Target, a 2-hydroxy-3-oxopropionate reductase from Pseudomonadota (possibly one domain of it): MGPHGAGQLAKLANQMIVGITIGAVAEALLLAERGGADPAKVREALRGGFADSRILEVHGQRMVERDFAKRAAITVQIKDLRNALTTGAELGFDAPITQLFEQLYRSAADHGWADADHAGLWLELARRNGMK

Starting nanobody, numbered sequentially along the chain: QVQLQESGGGLVQAGGSLRLSCAASGNVSLIVWMGWYRQAPGKEREFVAGILGDLTNYADSVKGRFTISRDNAKNTVYLQMNSLKPEDTAVYYCAASLVGSTKLYWGQGTQVTVSS

Predicted structure:
């Protein structure tokens, strides 16, 4: 029997893109901040270009404001990425980017941010780099 | 490599206070995060409080009663525990992580027992 329907696969694709893009936005804003740029201004400069996304708009704003109150918990993001990895394994598909980000979200949870919003992956990346 | 040594545990009446300490040694200049976990008998270890620079966070069950603080000169983190309840009874573990790594270093734990 087939393991998955098209709707389930589309949901997994959505969760992979959301989870990974959050990390991409967080890391880029942190790098820019380390280099002396104002992350709020960097976020605005990226709007409208190829780096723009709903995640840059919504979750990027949470990062700029340091607002990590739970809206979608990091624990939920971990579960969703694990589901994607499990489905990938059943289909013989290797997802190295998803695997890396699942590990990063797990590290965030291990540092007490399990119930923070998933934009709180920013906290783990900041911790990893000795920033706050 | 870091080593962590907890102290300050003990027996206390409900409503009382304790202050836990955790002294770090070894490559302490690389420590970027410290925190406290606890484990009651038959339960999984759970997060209590963490500190990253000046940023602190707490488990909901202890918010408002416990305060984490850090003395960088002594490489020591503290957990001030006020208004203690019997459900706070557990072994309390200090944890630390280093720049560039996800690995957690753990202390040996200190017992806190809150009698009713």
């Amino acid at each position: 029997m087939g393991p998955h329907g098209a709707g389930q696969l589309a949901k997994l694709a959505n969760q992979m893109i959301v989870g990974i893009t959050i990390g991409a936005v967080a890391e880029a804003l942190l790098l820019a901040e380390r280099g002396g740029a104002d992350p709020a201004k960097v976020r605005e400069a990226l709007r409208g270009g190829f780096a723009d996304s709903r995640i840059l708009e919504v979750h990027g704003q949470r990062m700029v404001e340091r607002d990590f109150a739970k809206r979608a918990a990091i624990t939920v993001q971990i579960k969703d990425l694990r589901n994607a990895l499990t489905t990938g394994a059943e289909l013989g598909f290797d997802a190295p980017i998803t695997q890396l980000f699942e590990q990063l979200y797990r590290s965030a949870a291990d540092h007490g941010w399990a119930d923070a919003d998933h934009a709180g992956l920013w906290l783990e990346l900041a911790r990893r780099n000795g920033m706050k | 490599q870091v080593q962590l040594q907890e102290s300050g545990g003990g027996l206390v009446q409900a409503g009382g206070s304790l202050r836990l300490s955790c002294a770090a040694s070894g490559n302490v200049s690389l420590i970027v995060w410290m925190g406290w976990y606890r484990q009651a008998p038959g339960k999984e270890r759970e997060f209590v409080a963490g500190i990253l620079g000046d940023l602190t966070n707490y488990a909901d069950s202890v918010k408002g009663r416990f305060t984490i603080s850090r003395d960088n000169a002594k490489n020591t983190v503290y957990l001030q525990m006020n208004s203690l309840k019997p459900e706070d009874t557990a072994v309390y573990y200090c944890a630390a992580s280093l720049v560039g790594s996800t690995k957690l270093y753990w202390g040996q734990g200190t017992q806190v027992t809150v009698s009713s």

The site combined helices and loops around target residues H111, W113, R127 and K132. The nanobody's W33 lay against the first three, its D54 formed a salt bridge with the last, and its CDR3 hydrogen-bonded to H111, R127 and R128. All structures and binding changes here were computed, not measured. Each round altered the baseline, the best design up to that point.

## Round 1: L55S/S97N

The L55S/S97N pair was predicted to compromise affinity severely. In CDR2, L55 had only grazed target L123, whereas S97 in CDR3 had hydrogen-bonded to target H111 and R127. The variant could not be placed reliably. Asparagine may have been too large for the serine's spot, but neither substitution was tested alone.

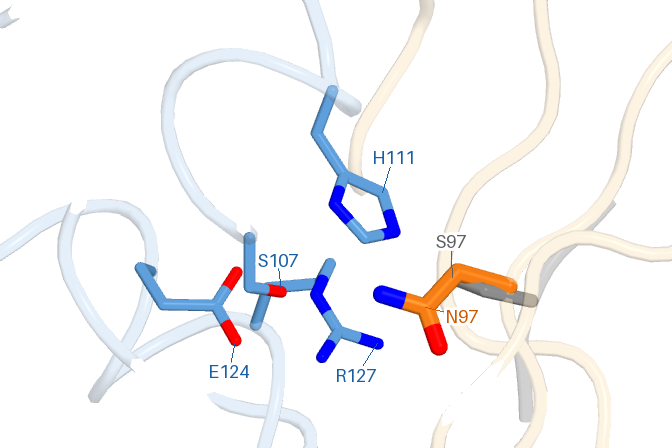
S97N overlaid on the earlier pose near target H111 and R127, with the old side chain gray, the new one orange and target residues blue. Each close-up shows one of several predicted models, with close polar atoms joined by dashes; the description keeps to bonds found in a majority of the models.

## Round 2: D54Q

For D54Q, predicted affinity was essentially unaltered. Neutral glutamine gave up this CDR2 position's salt bridge to target K132 and found no lasting replacement, suggesting that the bridge contributed little here. The baseline kept D54.

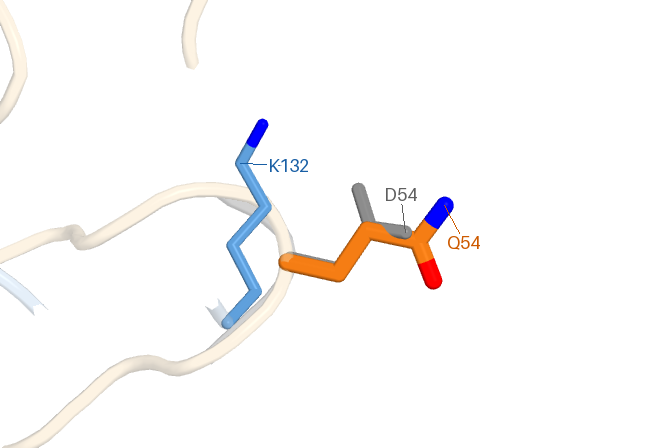
D54Q beside target K132.

## Round 3: L104T

Relative to the baseline, L104T strongly disfavored complex formation in the model. The binder's L104, in CDR3, had rested against target D110 and H111, and with threonine the binding geometry became uncertain. A short side chain branching close to the backbone may have fitted poorly.

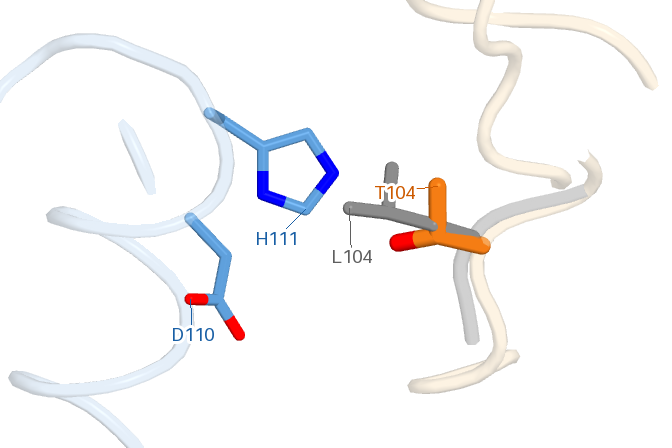
L104T superimposed on the earlier pose, with target D110 and H111.

## Round 4: L104M

With L104M, the nanobody was expected to bind about as strongly. Methionine, flexible and similar to leucine in size, still touched target H111, though no longer D110. Leucine stayed.

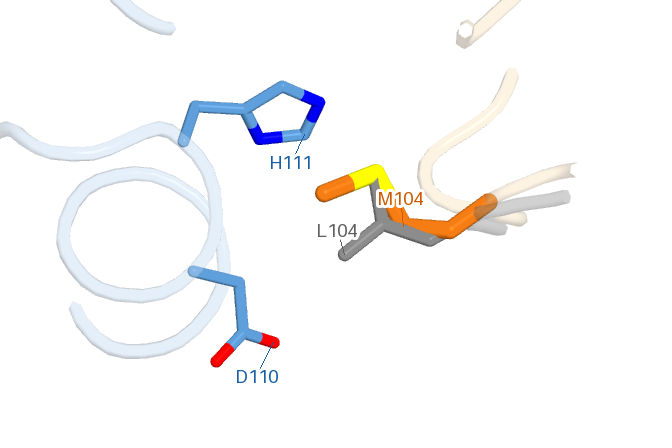
L104M next to target D110 and H111.

## Round 5: L52R/T102Q

The L52R/T102Q substitutions sharply reduced predicted affinity. L52 in CDR2 had lain against target W113 and R127, and T102 in CDR3 against target S107. No dependable pose emerged. An arginine beside R127 could have caused repulsion, although T102Q might also have contributed.

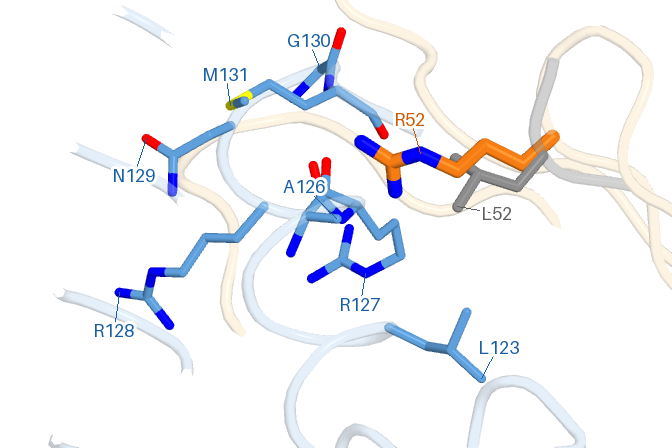
L52R laid onto the earlier pose, near target A126, R127 and G130.

## Round 6: V99R

Predicted affinity for V99R was improved, and this became the baseline. The CDR3 valine had touched target N129. Arginine instead approached the like-charged target R34, while binder L98 lost its backbone hydrogen bond to R127. These contacts did not explain the gain.

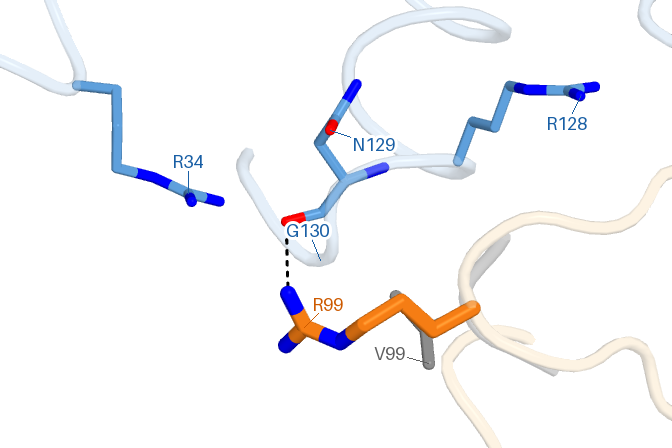
V99R with target R34 and N129.

## Round 7: V32A/R99M

Against the new baseline, V32A/R99M appeared to disfavor the modelled complex. Shortening V32 in CDR1 preserved contact with target R127 but not G130. Methionine touched G130 and removed the like-charge pairing with target R34, and binder L98 regained its hydrogen bond. These apparent repairs did not rescue the pair, so V32 and R99 remained.

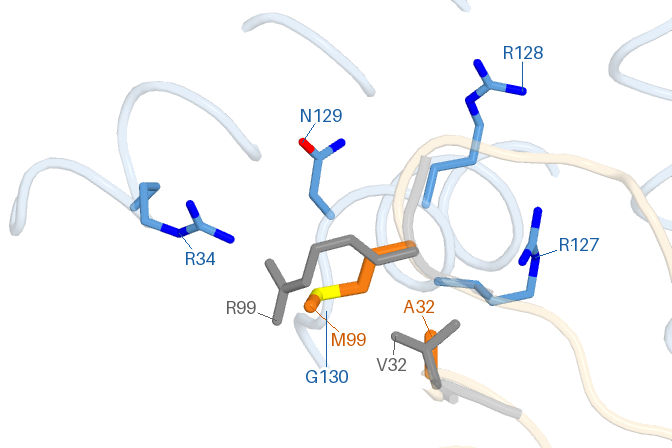
R99M and V32A near target R34, R127 and G130.

## Round 8: R99Y/L104Q

Carrying R99Y/L104Q, the nanobody was expected to bind far less strongly. Tyrosine lay against target N129, while glutamine retained contact with target H111 and added a hydrogen bond to the D110 backbone. Nothing in these plausible contacts accounted for the loss.

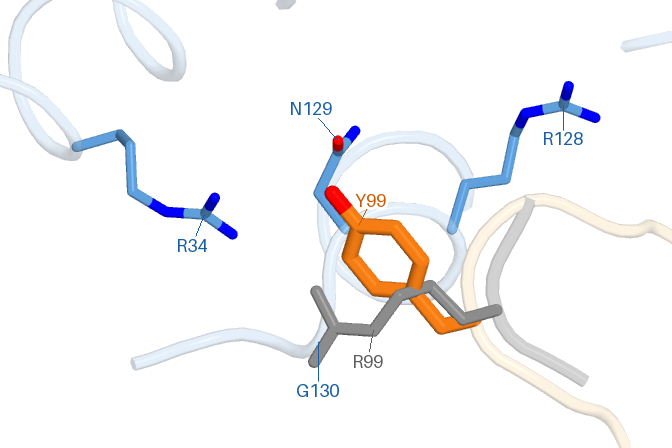
R99Y beside target R34 and N129.

## Round 9: G53E/L104D

The G53E/L104D pair boosted predicted affinity and was carried forward. In CDR2, G53 had scarcely reached target K132, but glutamate formed a salt bridge with it. Aspartate at binder position 104 replaced nonpolar contact with target H111 by a hydrogen bond. Both acids thus found suitable partners, though their contributions could not be separated.

The pose also shifted. Binder L52 left target W113 and gained G130, L55 met K132, and V32 lost R127. Binder N57 moved its hydrogen bond from the backbone of target G112 to that of H111.

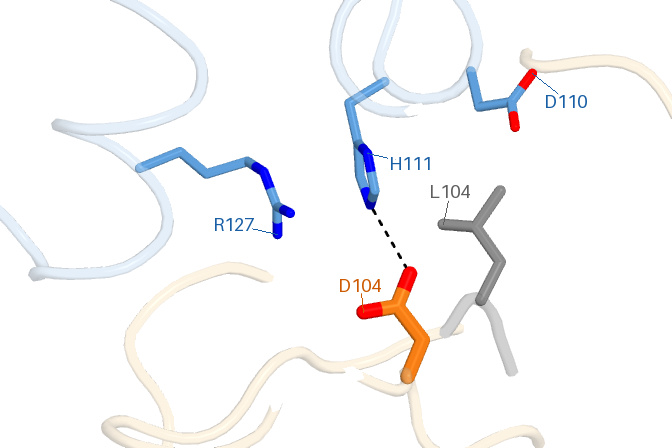
L104D with target D110, H111 and R127.

## Round 10: W33Q/D54E

For W33Q/D54E, predicted affinity was heavily compromised. W33 in CDR1 had covered target H111 and R127, and D54 had paired with target K132. The variant's placement was unreliable. Since glutamate preserved the charge and D54Q had been tolerated earlier, losing the broad aromatic ring seemed the likelier cause.

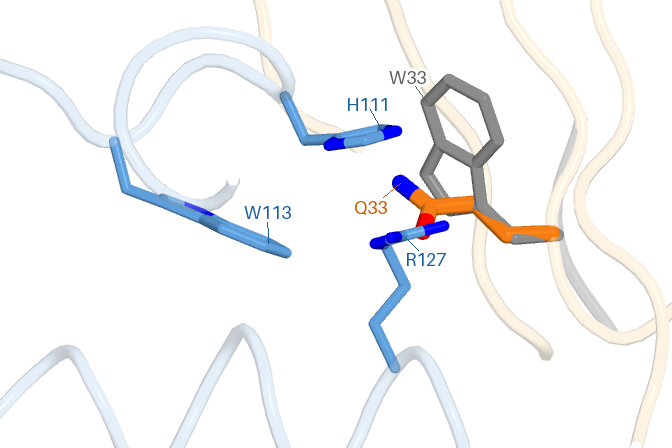
W33Q overlaid on the earlier pose, among target H111, W113 and R127.

## Round 11: V32T/S101G

V32T/S101G seemed to leave predicted complex formation unaffected, and was not adopted. V32 had touched target R128 and G130; threonine kept G130 and hydrogen-bonded to the R127 backbone. Neither serine nor glycine at CDR3 position 101 made a persistent contact. Binder E53 lost its salt bridge, so gains and losses may have cancelled.

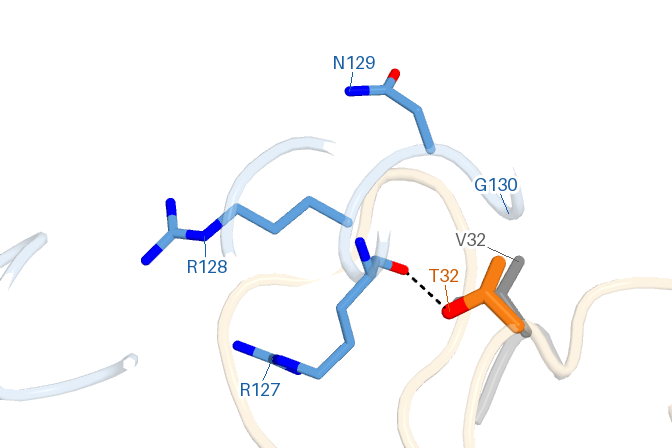
V32T near target R127, R128 and G130.

## Round 12: L52F/N57T

With L52F/N57T, binding was predicted to be much weaker. Phenylalanine added target A126 and M131 to leucine's contacts with R127 and G130. Threonine, also in CDR2, touched target G112 and hydrogen-bonded to W113, but lacked asparagine's bond to the H111 backbone. Binder D54 and L55 both lost target K132. Broader contact at one position may have come at the expense of the loop's fit.

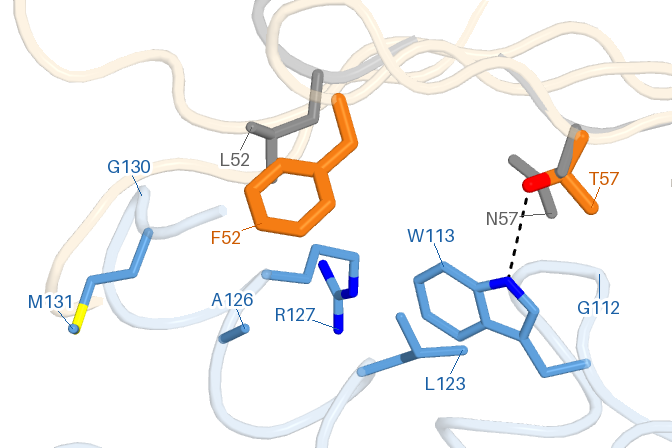
L52F and N57T with target W113, A126, R127 and M131.

## Round 13: L52N/N57F

The L52N/N57F pair greatly lowered predicted affinity, leaving no trustworthy pose. It put a polar amide where leucine had met target R127 and G130, and a ring whose side chain could not hydrogen-bond where asparagine had engaged the target H111 backbone. Either mismatch could have been responsible.

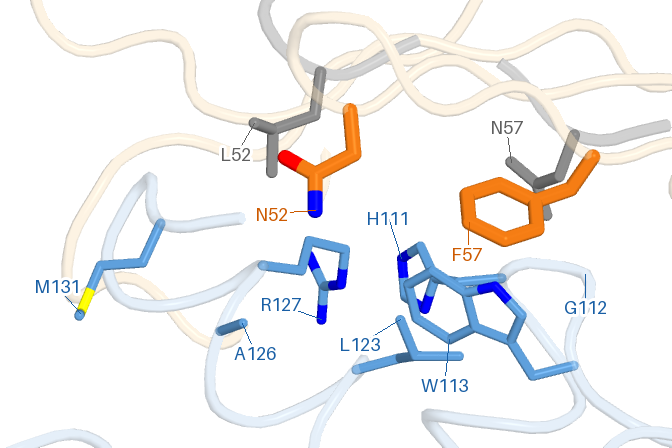
L52N and N57F near target H111, W113 and R127.

## Round 14: N57S

Predicted affinity for N57S was badly compromised. Asparagine had bonded to the target H111 backbone and leaned against W113; serine only skimmed H111, G112 and W113. Binder L52 also lost target G130, and L55 lost K132. This single substitution suggested that polarity alone was insufficient, and that asparagine's reach and geometry helped seat CDR2.

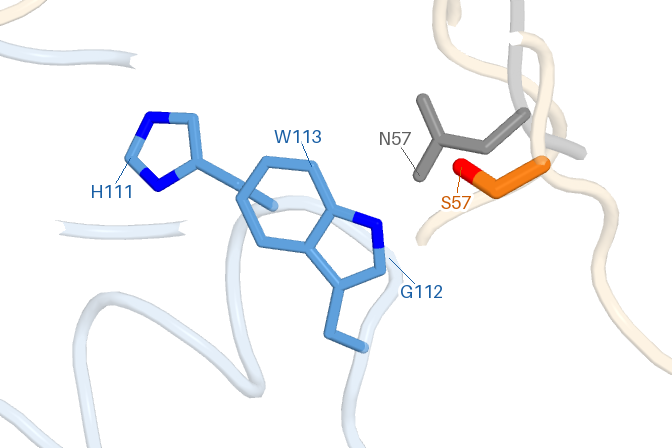
N57S beside target H111, G112 and W113.

## Round 15: V32T

On its own, V32T left the modelled complex about as favorable as the baseline, which kept valine. Threonine again bonded to the target R127 backbone, touching N129 and G130, and binder E53 again lost its salt bridge. The similarity to round 11 implied that S101G had mattered little.

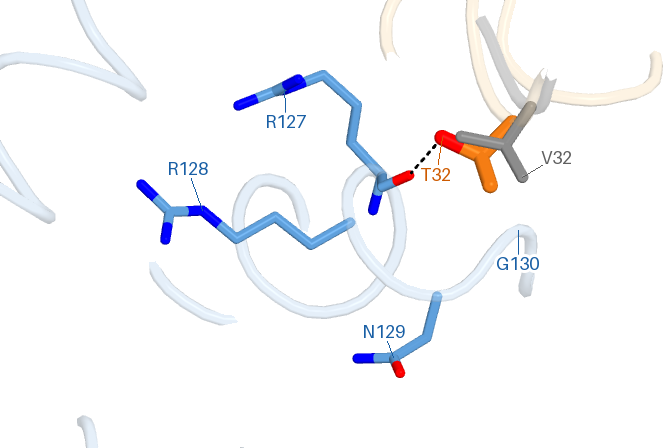
V32T with target R127, N129 and G130.

## Round 16: W33T/L52V

Given W33T/L52V, the nanobody was expected to bind far more weakly, and its position became uncertain. Both substitutions shrank side chains flanking target R127, with W33 also having covered H111 and L52 having touched G130. The smaller replacements probably left this surface poorly filled.

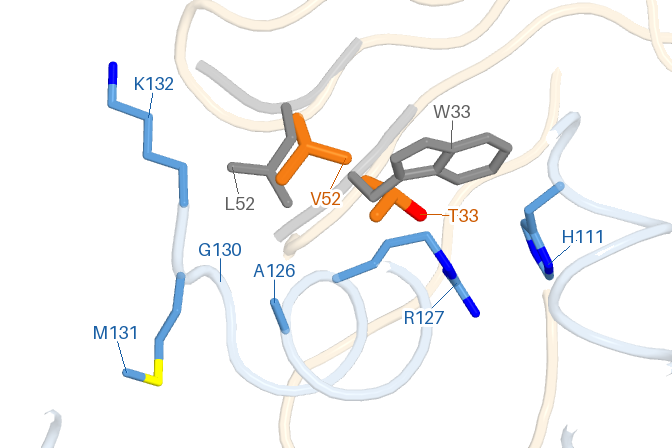
L52V and W33T superimposed on the earlier pose, near target H111, R127 and G130.

## Round 17: W33Y/L52V

The W33Y/L52V combination cut predicted affinity drastically, again without a reliable pose. Keeping an aromatic ring at the position facing target H111 and R127 was not enough. Because L52V was shared with round 16, it could have explained both losses, leaving tyrosine's own effect unknown.

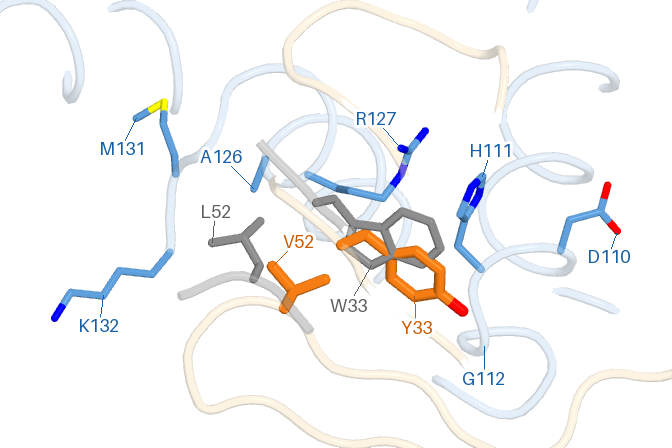
L52V and W33Y near target H111, R127 and M131.

## Round 18: L55D/T102W

For L55D/T102W, predicted affinity was improved, making this the baseline. T102 had no lasting contact by this stage, whereas tryptophan spread across the target's L100, Q103, L104 and R128, a helical patch whose leucines plausibly suited a large ring. D55 touched target K132 as leucine had, adding a complementary charge but no salt bridge. Binder L52 also reached K132, and R99 bonded to the target N129 backbone while lying near R34. The tryptophan offered an appealing explanation, but was never tested alone.

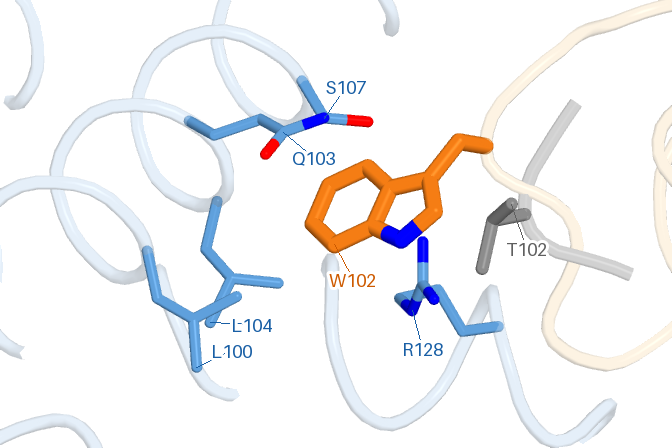
T102W against target L100, Q103, L104 and R128.

## What the predictions favored

The best design combined G53E, L55D, V99R, T102W and L104D. It had a confidently modelled interface and far better predicted binding than the start.

Final nanobody: QVQLQESGGGLVQAGGSLRLSCAASGNVSLIVWMGWYRQAPGKEREFVAGILEDDTNYADSVKGRFTISRDNAKNTVYLQMNSLKPEDTAVYYCAASLRGSWKDYWGQGTQVTVSS

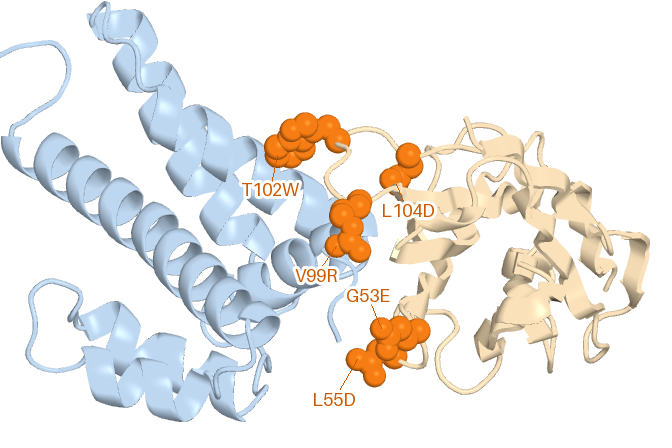
The final complex, with the target pale blue, the binder pale orange and side chains differing from the start as orange spheres.

The predictions favored a binder that covered target H111 and R127, using a broad aromatic at 33, leucine at 52 and a small hydrogen-bonding serine at 97, although those positions were only changed in pairs. Evidence was more direct for N57, which bonded to the target loop backbone, and for R99, preferred over valine despite the nearby target R34.

Paired gains supported acidic CDR2 residues at 53 and 55 around target K132, tryptophan at 102 against the target's leucine patch, and aspartate at 104 bonding to target H111. Positions 32, 54 and 101 tolerated some change.

The clearest substitutions to avoid were N57S and L104T, and every pair that replaced W33 or L52 also fared much worse. Extra contacts alone did not ensure better predicted binding, particularly when neighboring residues lost theirs.